Side-chain changes in a minibinder for a helix-turn-helix protein

A tryptophan stands near one end of the binding site on this target, a helix-turn-helix DNA binding domain protein. From there, a largely nonpolar helical surface runs back to a cluster of arginine and lysine side chains. The binder was a 66-residue minibinder with three helices. Every structure and every verdict on binding here came from computation, and none from experiment.

Target sequence: MTAPNYRHARDIPDTVFLHAVFAGQRAMHGAAMRQDVTRLLGGLPADAPVPAAEVPGVPWKVVVAKFRRVAGRGLVDGCDCGCRGDWELTNKGRRILLIATILDTVVWCAQ

Starting binder: MRERELERKFRDVIEKATDPEERRLLKKALRAALKVLSNPGDYSPDRISFFERAINEALRVLSEDA

In the starting model, the binder's second and third helices lay along the target from Arg95 to Ala110, with acidic binder residues facing the target's Arg73, Lys92 and Arg95. Each step made one mutation in the binder and compared the result with the current lead, the best design up to that point.

Step 1. Asp65→Glu lengthened an acidic side chain at the end of the binder's third helix, where the aspartate only grazed the target's Asn91 and Arg95. Predicted affinity was essentially unchanged, and the starting design remained the current lead. Glutamate brushed the same residues just as lightly, so its extra reach apparently found nothing useful.

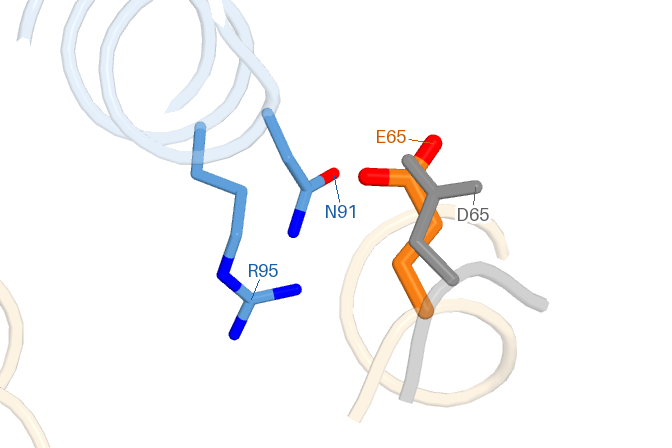
Asp65→Glu near Asn91 and Arg95, with the old side chain in gray, the new one in orange and the target's residues in blue. In every panel, a dashed line is a polar contact in that particular model; the discussion ignores those that don't recur across predictions.

Step 2. Glu22→Ser shortened a residue in the second helix that lay against the target's Arg95, Ile96 and Ile99 and formed a salt bridge, a pairing of opposite charges, with Arg95. The variant came out far behind in the prediction and was dropped. No reliable binding arrangement emerged. Serine lacks both the charge and the carbon stem of glutamate, and either loss may have mattered.

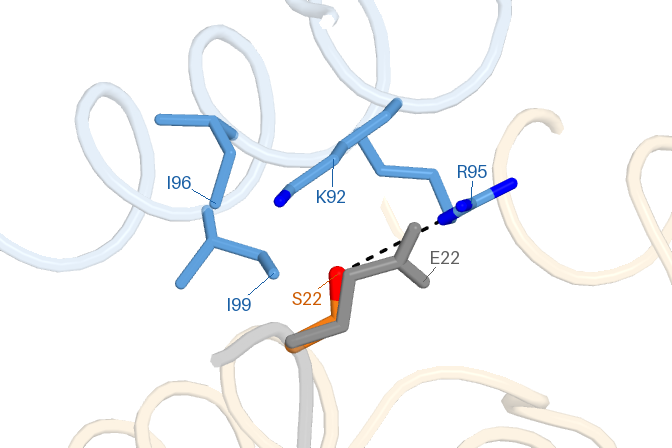
Glu22→Ser with the target's Lys92, Arg95, Ile96 and Ile99.

Step 3. Ala54→Met placed a longer, flexible side chain in the third helix, where alanine had only just reached the target's Thr105. Predicted affinity was higher, and this design became the current lead. Methionine made light contact with the target's Thr101 as well as Thr105. It may have covered surface that alanine left exposed, although such faint contacts explain the gain only in part.

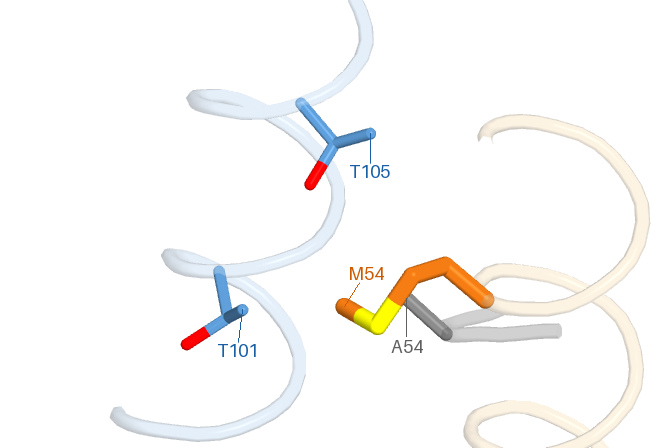
Ala54→Met beside the target's Thr101 and Thr105.

Step 4. Leu62→Arg introduced a positive charge late in the third helix. The leucine nestled against the target's Arg95, Leu98 and Ile99, and its backbone formed a hydrogen bond with Arg95. Predicted affinity fell steeply, so leucine stayed. The model could not place the variant with confidence. A charged group probably suited this greasy patch poorly, especially beside another arginine.

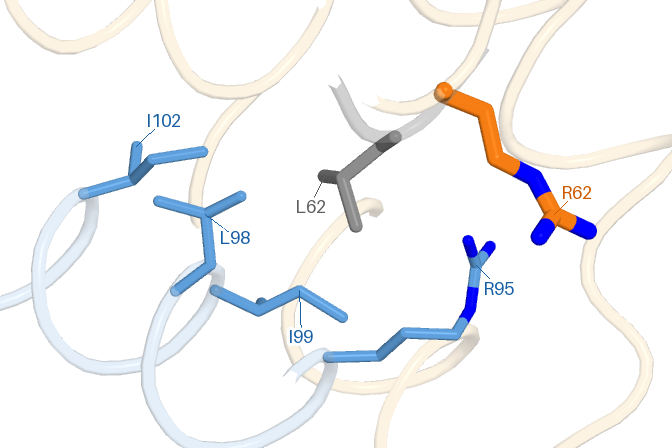
Leu62→Arg laid onto the earlier design's pose, with the target's Arg95, Leu98, Ile99 and Ile102.

Step 5. Leu26→Ile exchanged one isomer for another in the second helix, where leucine rested on the target's Ile99. The prediction put this variant far behind, and it was discarded. Isoleucine still met Ile99, and the binder's Ala29 gained contact with the target's Ile102, so the contacts do not account for the loss. One possibility is that isoleucine, which branches next to the backbone, fitted the helix less well.

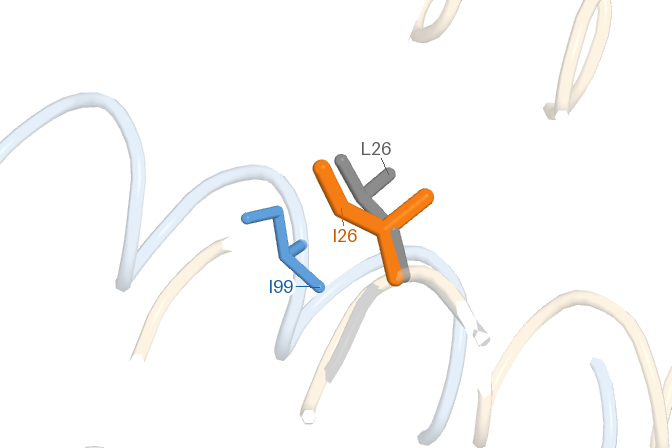
Leu26→Ile beside the target's Ile99.

Step 6. Leu62→Gln put a neutral, polar side chain in place of the leucine that lay on the target's Arg95, Leu98 and Ile99. Predicted affinity was much lower, and the current lead stood. As with arginine, the binding arrangement was uncertain. Since glutamine carries no charge, repulsion could not explain both results; the loss of leucine's nonpolar packing was the likelier common cause.

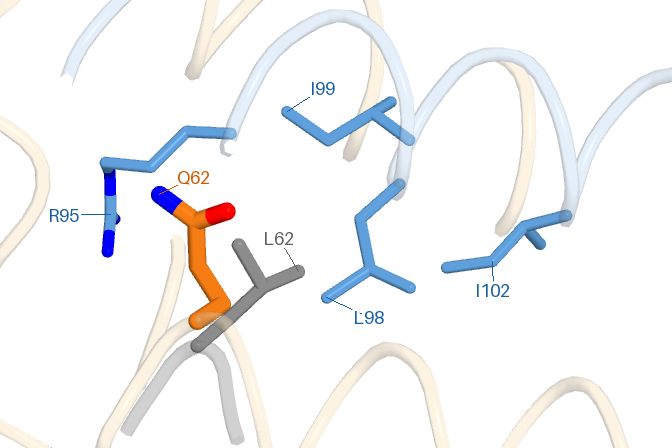
Leu62→Gln superimposed on the earlier design's pose, with the target's Arg95, Leu98, Ile99 and Ile102.

Step 7. Arg47→Leu altered the start of the third helix. The arginine lay against the target's Trp108 and Cys109 and donated hydrogen bonds to the backbone of Trp108 and Gln111. This design finished far behind in the prediction and was set aside. It had no dependable pose. Backbone oxygens at the end of a helix often lack partners, and a leucine side chain cannot bond to them as arginine can.

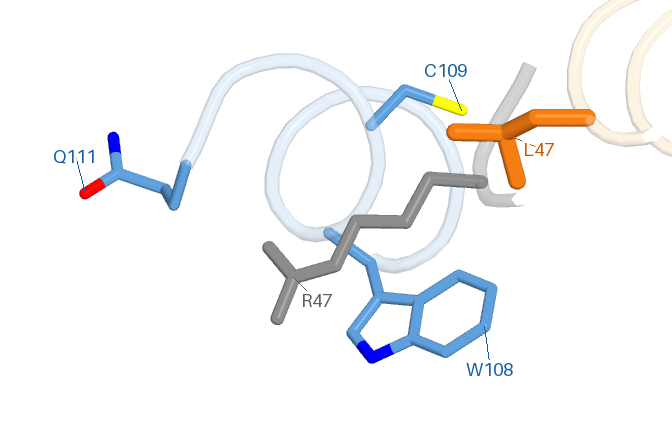
Arg47→Leu with the target's Trp108, Cys109 and Gln111.

Step 8. Glu21→Lys reversed a charge early in the second helix. The glutamate formed salt bridges with the target's Arg73 and Lys92 and leaned on Lys92 and Ile96. A large drop in predicted affinity ruled the mutation out. The model settled on no convincing complex, plausibly because attraction to the target's basic cluster had turned into repulsion.

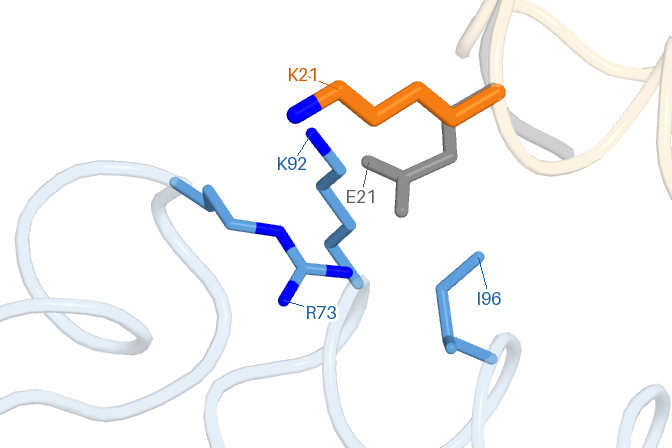
Glu21→Lys laid onto the earlier design's pose, with the target's Arg73, Lys92 and Ile96.

Step 9. Glu21→Asp kept the negative charge that paired with the target's Arg73 and Lys92, but shortened the stem that touched Lys92 and Ile96. Predicted affinity was lower, and glutamate was retained. Aspartate held the salt bridge to Arg73 while losing the one to Lys92, along with the packing. Reach seemed to matter here as well as charge.

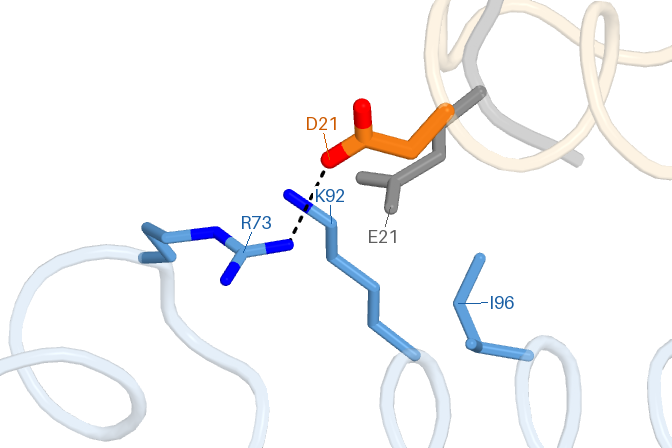
Glu21→Asp with the target's Arg73, Lys92 and Ile96.

Step 10. Glu21→Gly removed that side chain altogether, and with it the means of reaching the target's Arg73, Lys92 and Ile96. The variant trailed the current lead by a wide margin in the prediction and went no further. Its placement on the target was unreliable. Glycine may also have loosened the helix, but the three substitutions together suggested that an acid was needed, preferably the longer one.

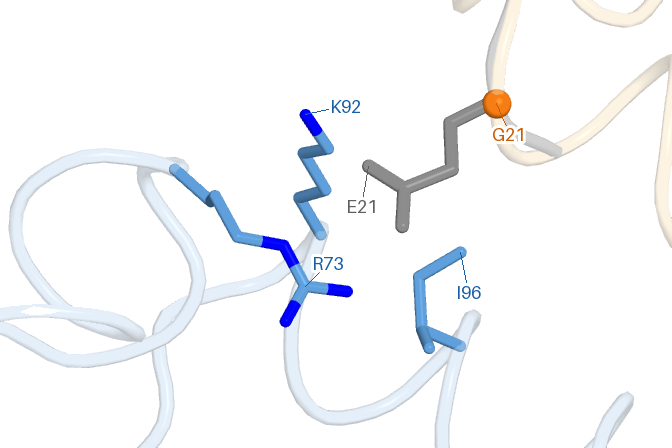
Glu21→Gly superimposed on the earlier design's pose, with the target's Arg73, Lys92 and Ile96.

Step 11. Glu22→Asn substituted a shorter, neutral amide for the glutamate that paired with the target's Arg95 and lay across Ile96 and Ile99. Predicted affinity was far lower, so Glu22 stayed. Again no trustworthy pose was found. Asparagine can form hydrogen bonds, but these evidently could not stand in for glutamate's combination of length and charge.

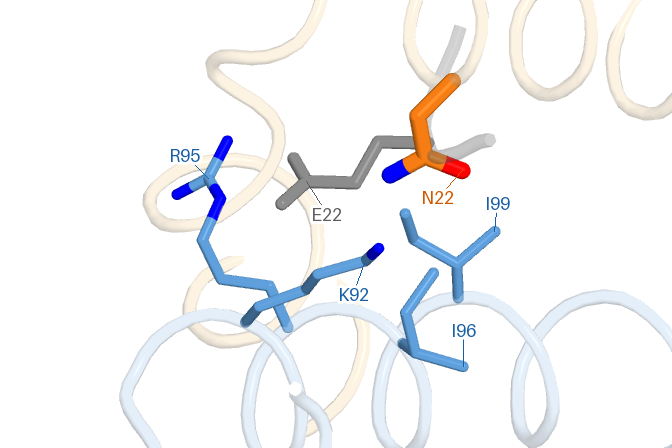
Glu22→Asn laid onto the earlier design's pose, with the target's Lys92, Arg95, Ile96 and Ile99.

Step 12. Phe51→Met replaced an aromatic ring in the third helix that pressed on the target's Thr105, Val106 and Cys109. The variant came out ahead in the prediction and became the current lead, now carrying Met51 and Met54. The new methionine touched the same target residues, while the binder's Tyr43 lost contact with Cys109. The contacts gave no clear reason for the gain, though a flexible chain may have followed the surface better than a rigid ring.

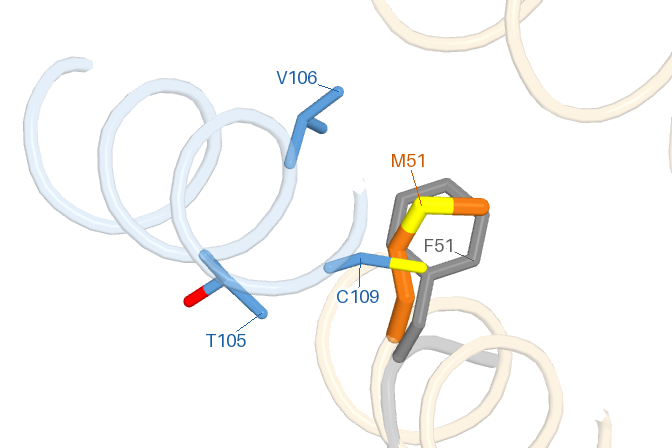
Phe51→Met against the target's Thr105, Val106 and Cys109.

Step 13. Ile48→Gln made a third-helix position polar where isoleucine only skimmed the target's Cys109. The prediction put the two designs about level, and Ile48 was kept. Glutamine skimmed Cys109 too, and the binder's Tyr43 regained its contact with that cysteine. Position 48 seemed peripheral enough to accept either kind of side chain.

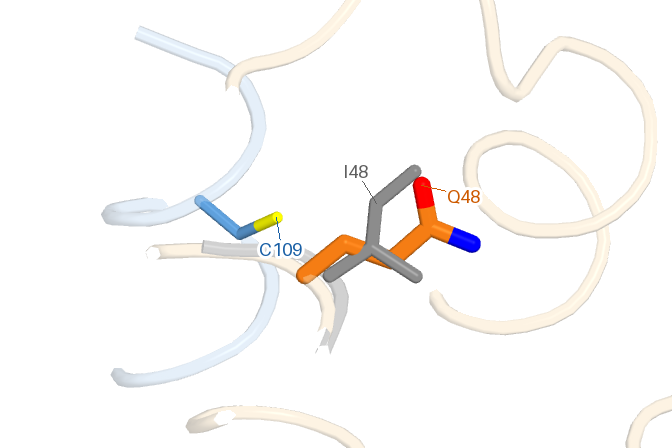
Ile48→Gln near the target's Cys109.

Step 14. Glu22→Lys put a positive charge where glutamate had paired with the target's Arg95 and rested on Ile96 and Ile99. Predicted affinity dropped sharply, leaving the current lead in place. The binder shifted, and lysine only grazed Ile99. The binder's Asp19 lost its salt bridge to Lys92, and Glu21 its bridge to Arg73, while binder residues 26, 28 and 29 found new contacts farther along the target helix. With serine and asparagine also faring badly, the missing acid looked like the shared problem.

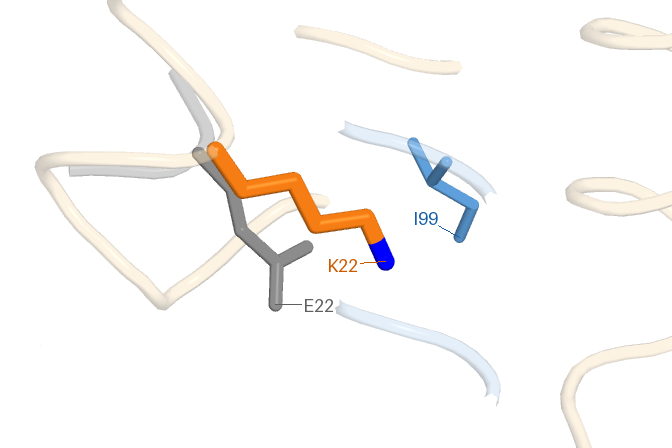
Glu22→Lys near the target's Ile99, with the old binder laid onto the new pose.

Step 15. Arg47→Val set a small, branched side chain in place of the arginine that lay on the target's Trp108 and Cys109 and bonded to the backbone of Trp108 and Gln111. It came out behind in the prediction and was not kept. Valine retained only the contact with Cys109. Elsewhere, the binder's Glu21 lost its salt bridges, although Asp19 picked up the target's Arg73 and the second helix gained some packing. As with leucine, the absent hydrogen bonds probably contributed; why valine cost less was unclear.

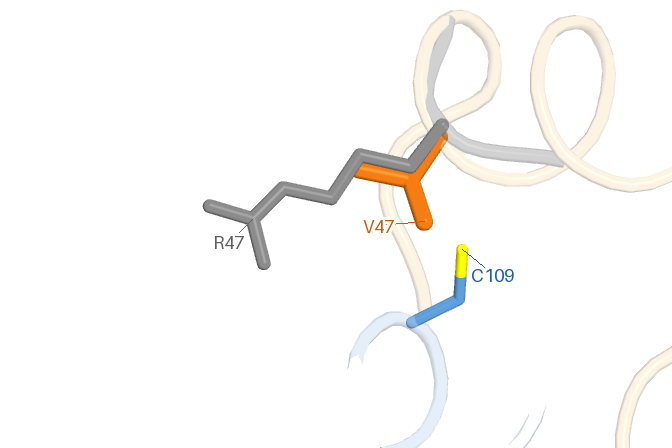
Arg47→Val near the target's Cys109, with the old binder superimposed on the new pose.

Step 16. Val36→Phe enlarged a second-helix residue that lightly touched the target's Val106, Cys109 and Ala110. Predicted affinity was lower, so valine remained. The ring did settle against Cys109 and Ala110, and the binder's Tyr43 and Arg47 gained hydrogen bonds to the backbone of Ala110 and Cys109, respectively. However, Arg47 lost both its bond to Trp108 and its packing there, which may have outweighed the additions.

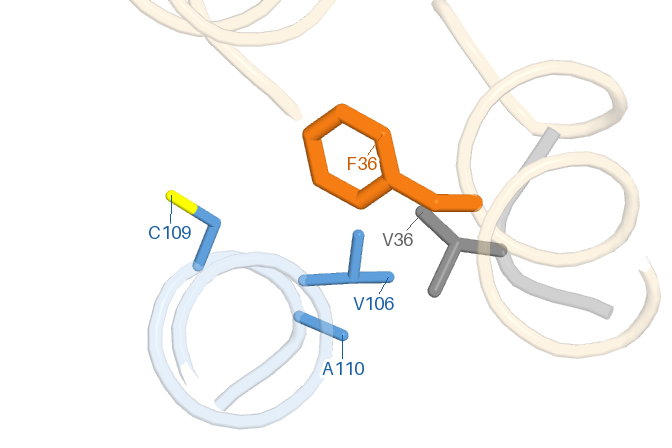
Val36→Phe with the target's Val106, Cys109 and Ala110.

Step 17. Phe10→Leu trimmed a side chain in the first helix that made only glancing contact with the target's Ile102. The variant fell behind in the prediction and was rejected. Leucine had no consistent contact with the target. So faint a lost contact hardly explains the result, and the ring may also have supported the binder's own helical packing.

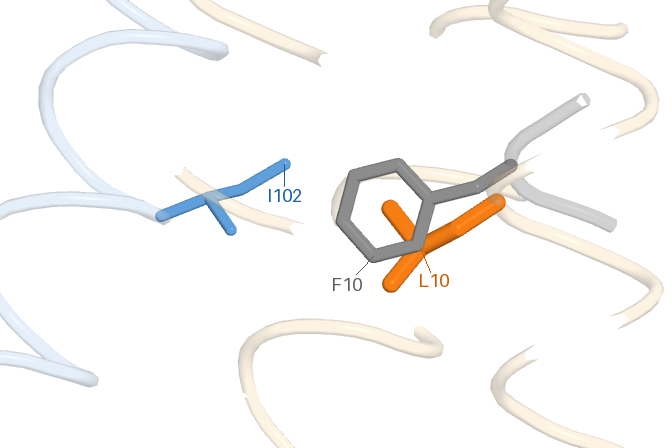
Phe10→Leu near the target's Ile102.

Step 18. Asp65→Thr put a neutral hydroxyl side chain at the end of the third helix, where, in the current lead, aspartate formed a salt bridge with the target's Arg95. Predicted affinity rose, and this variant took over as the current lead. Threonine hydrogen-bonded to Arg95, and a backbone hydrogen bond linked it to the target's Asn91. With the binder's Glu22 already pairing with Arg95, well-placed hydrogen bonds may have been worth more here than another acid.

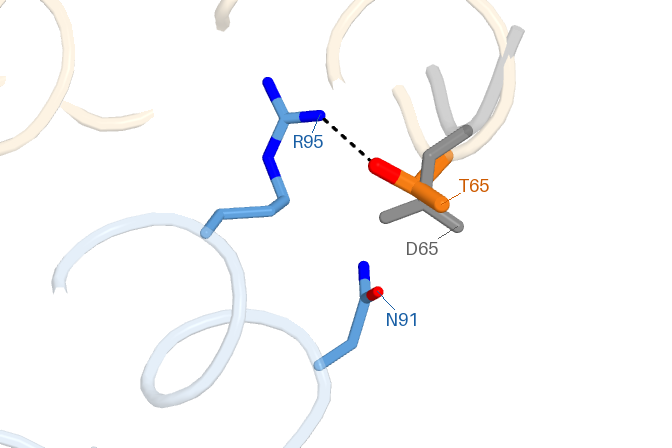
Asp65→Thr with the target's Asn91 and Arg95.

Step 19. Ala58→Leu added bulk in the middle of the third helix, where alanine sat against the target's Leu98 and Ile102. The result was a much lower predicted affinity, and alanine stayed. Leucine met Ile99 and Ile102 instead. The binder's Glu21 lost its salt bridges and lay against the target's Asp14, while Asp19 switched from Lys92 to Arg73. The larger side chain probably did not fit and pushed the charged partners out of register.

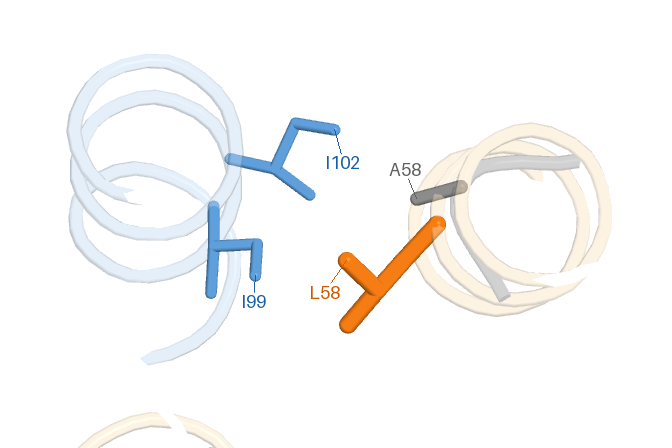
Ala58→Leu with the target's Ile99 and Ile102, the old binder laid onto the new pose.

The best design was the one from step 18, carrying Phe51→Met, Ala54→Met and Asp65→Thr. Its interface was modelled with confidence, and its predicted affinity was far higher than that of the starting binder.

Final binder: MRERELERKFRDVIEKATDPEERRLLKKALRAALKVLSNPGDYSPDRISFMERMINEALRVLSETA

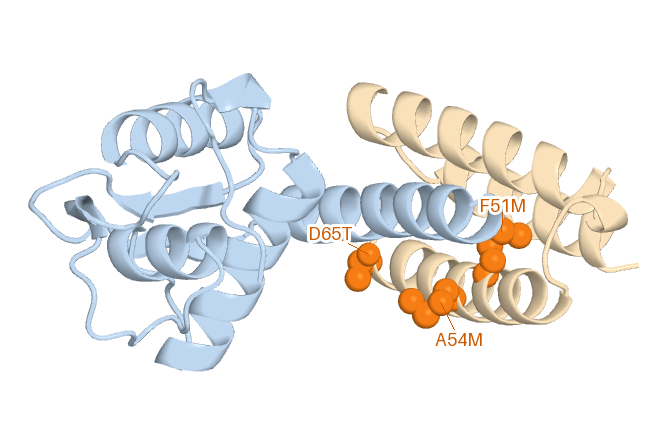
The final complex, with the target in pale blue, the binder in pale orange and the side chains that differ from the start as orange spheres.

At the basic end of this target, the predictions favored long acidic side chains on the binder: Glu21 facing Arg73 and Lys92, and Glu22 facing Arg95. Shortening, neutralizing or reversing these residues lowered predicted affinity. At nearby binder position 65, however, a neutral hydrogen-bonding threonine was preferred.

Along the target's nonpolar stretch, the predictions favored hydrophobic residues of suitable shape: Leu26 and Leu62 against Ile99, a small Ala58 against Leu98 and Ile102, flexible Met51 and Met54 around Thr105, and Phe10 at the margin. At the far end, they favored the binder's Arg47, lying on Trp108 and bonding to the target's backbone, while position 48 tolerated a polar residue. The changes they argued against were polar side chains at binder position 62, isoleucine at 26, nonpolar replacements at 47, and extra bulk at 36 or 58.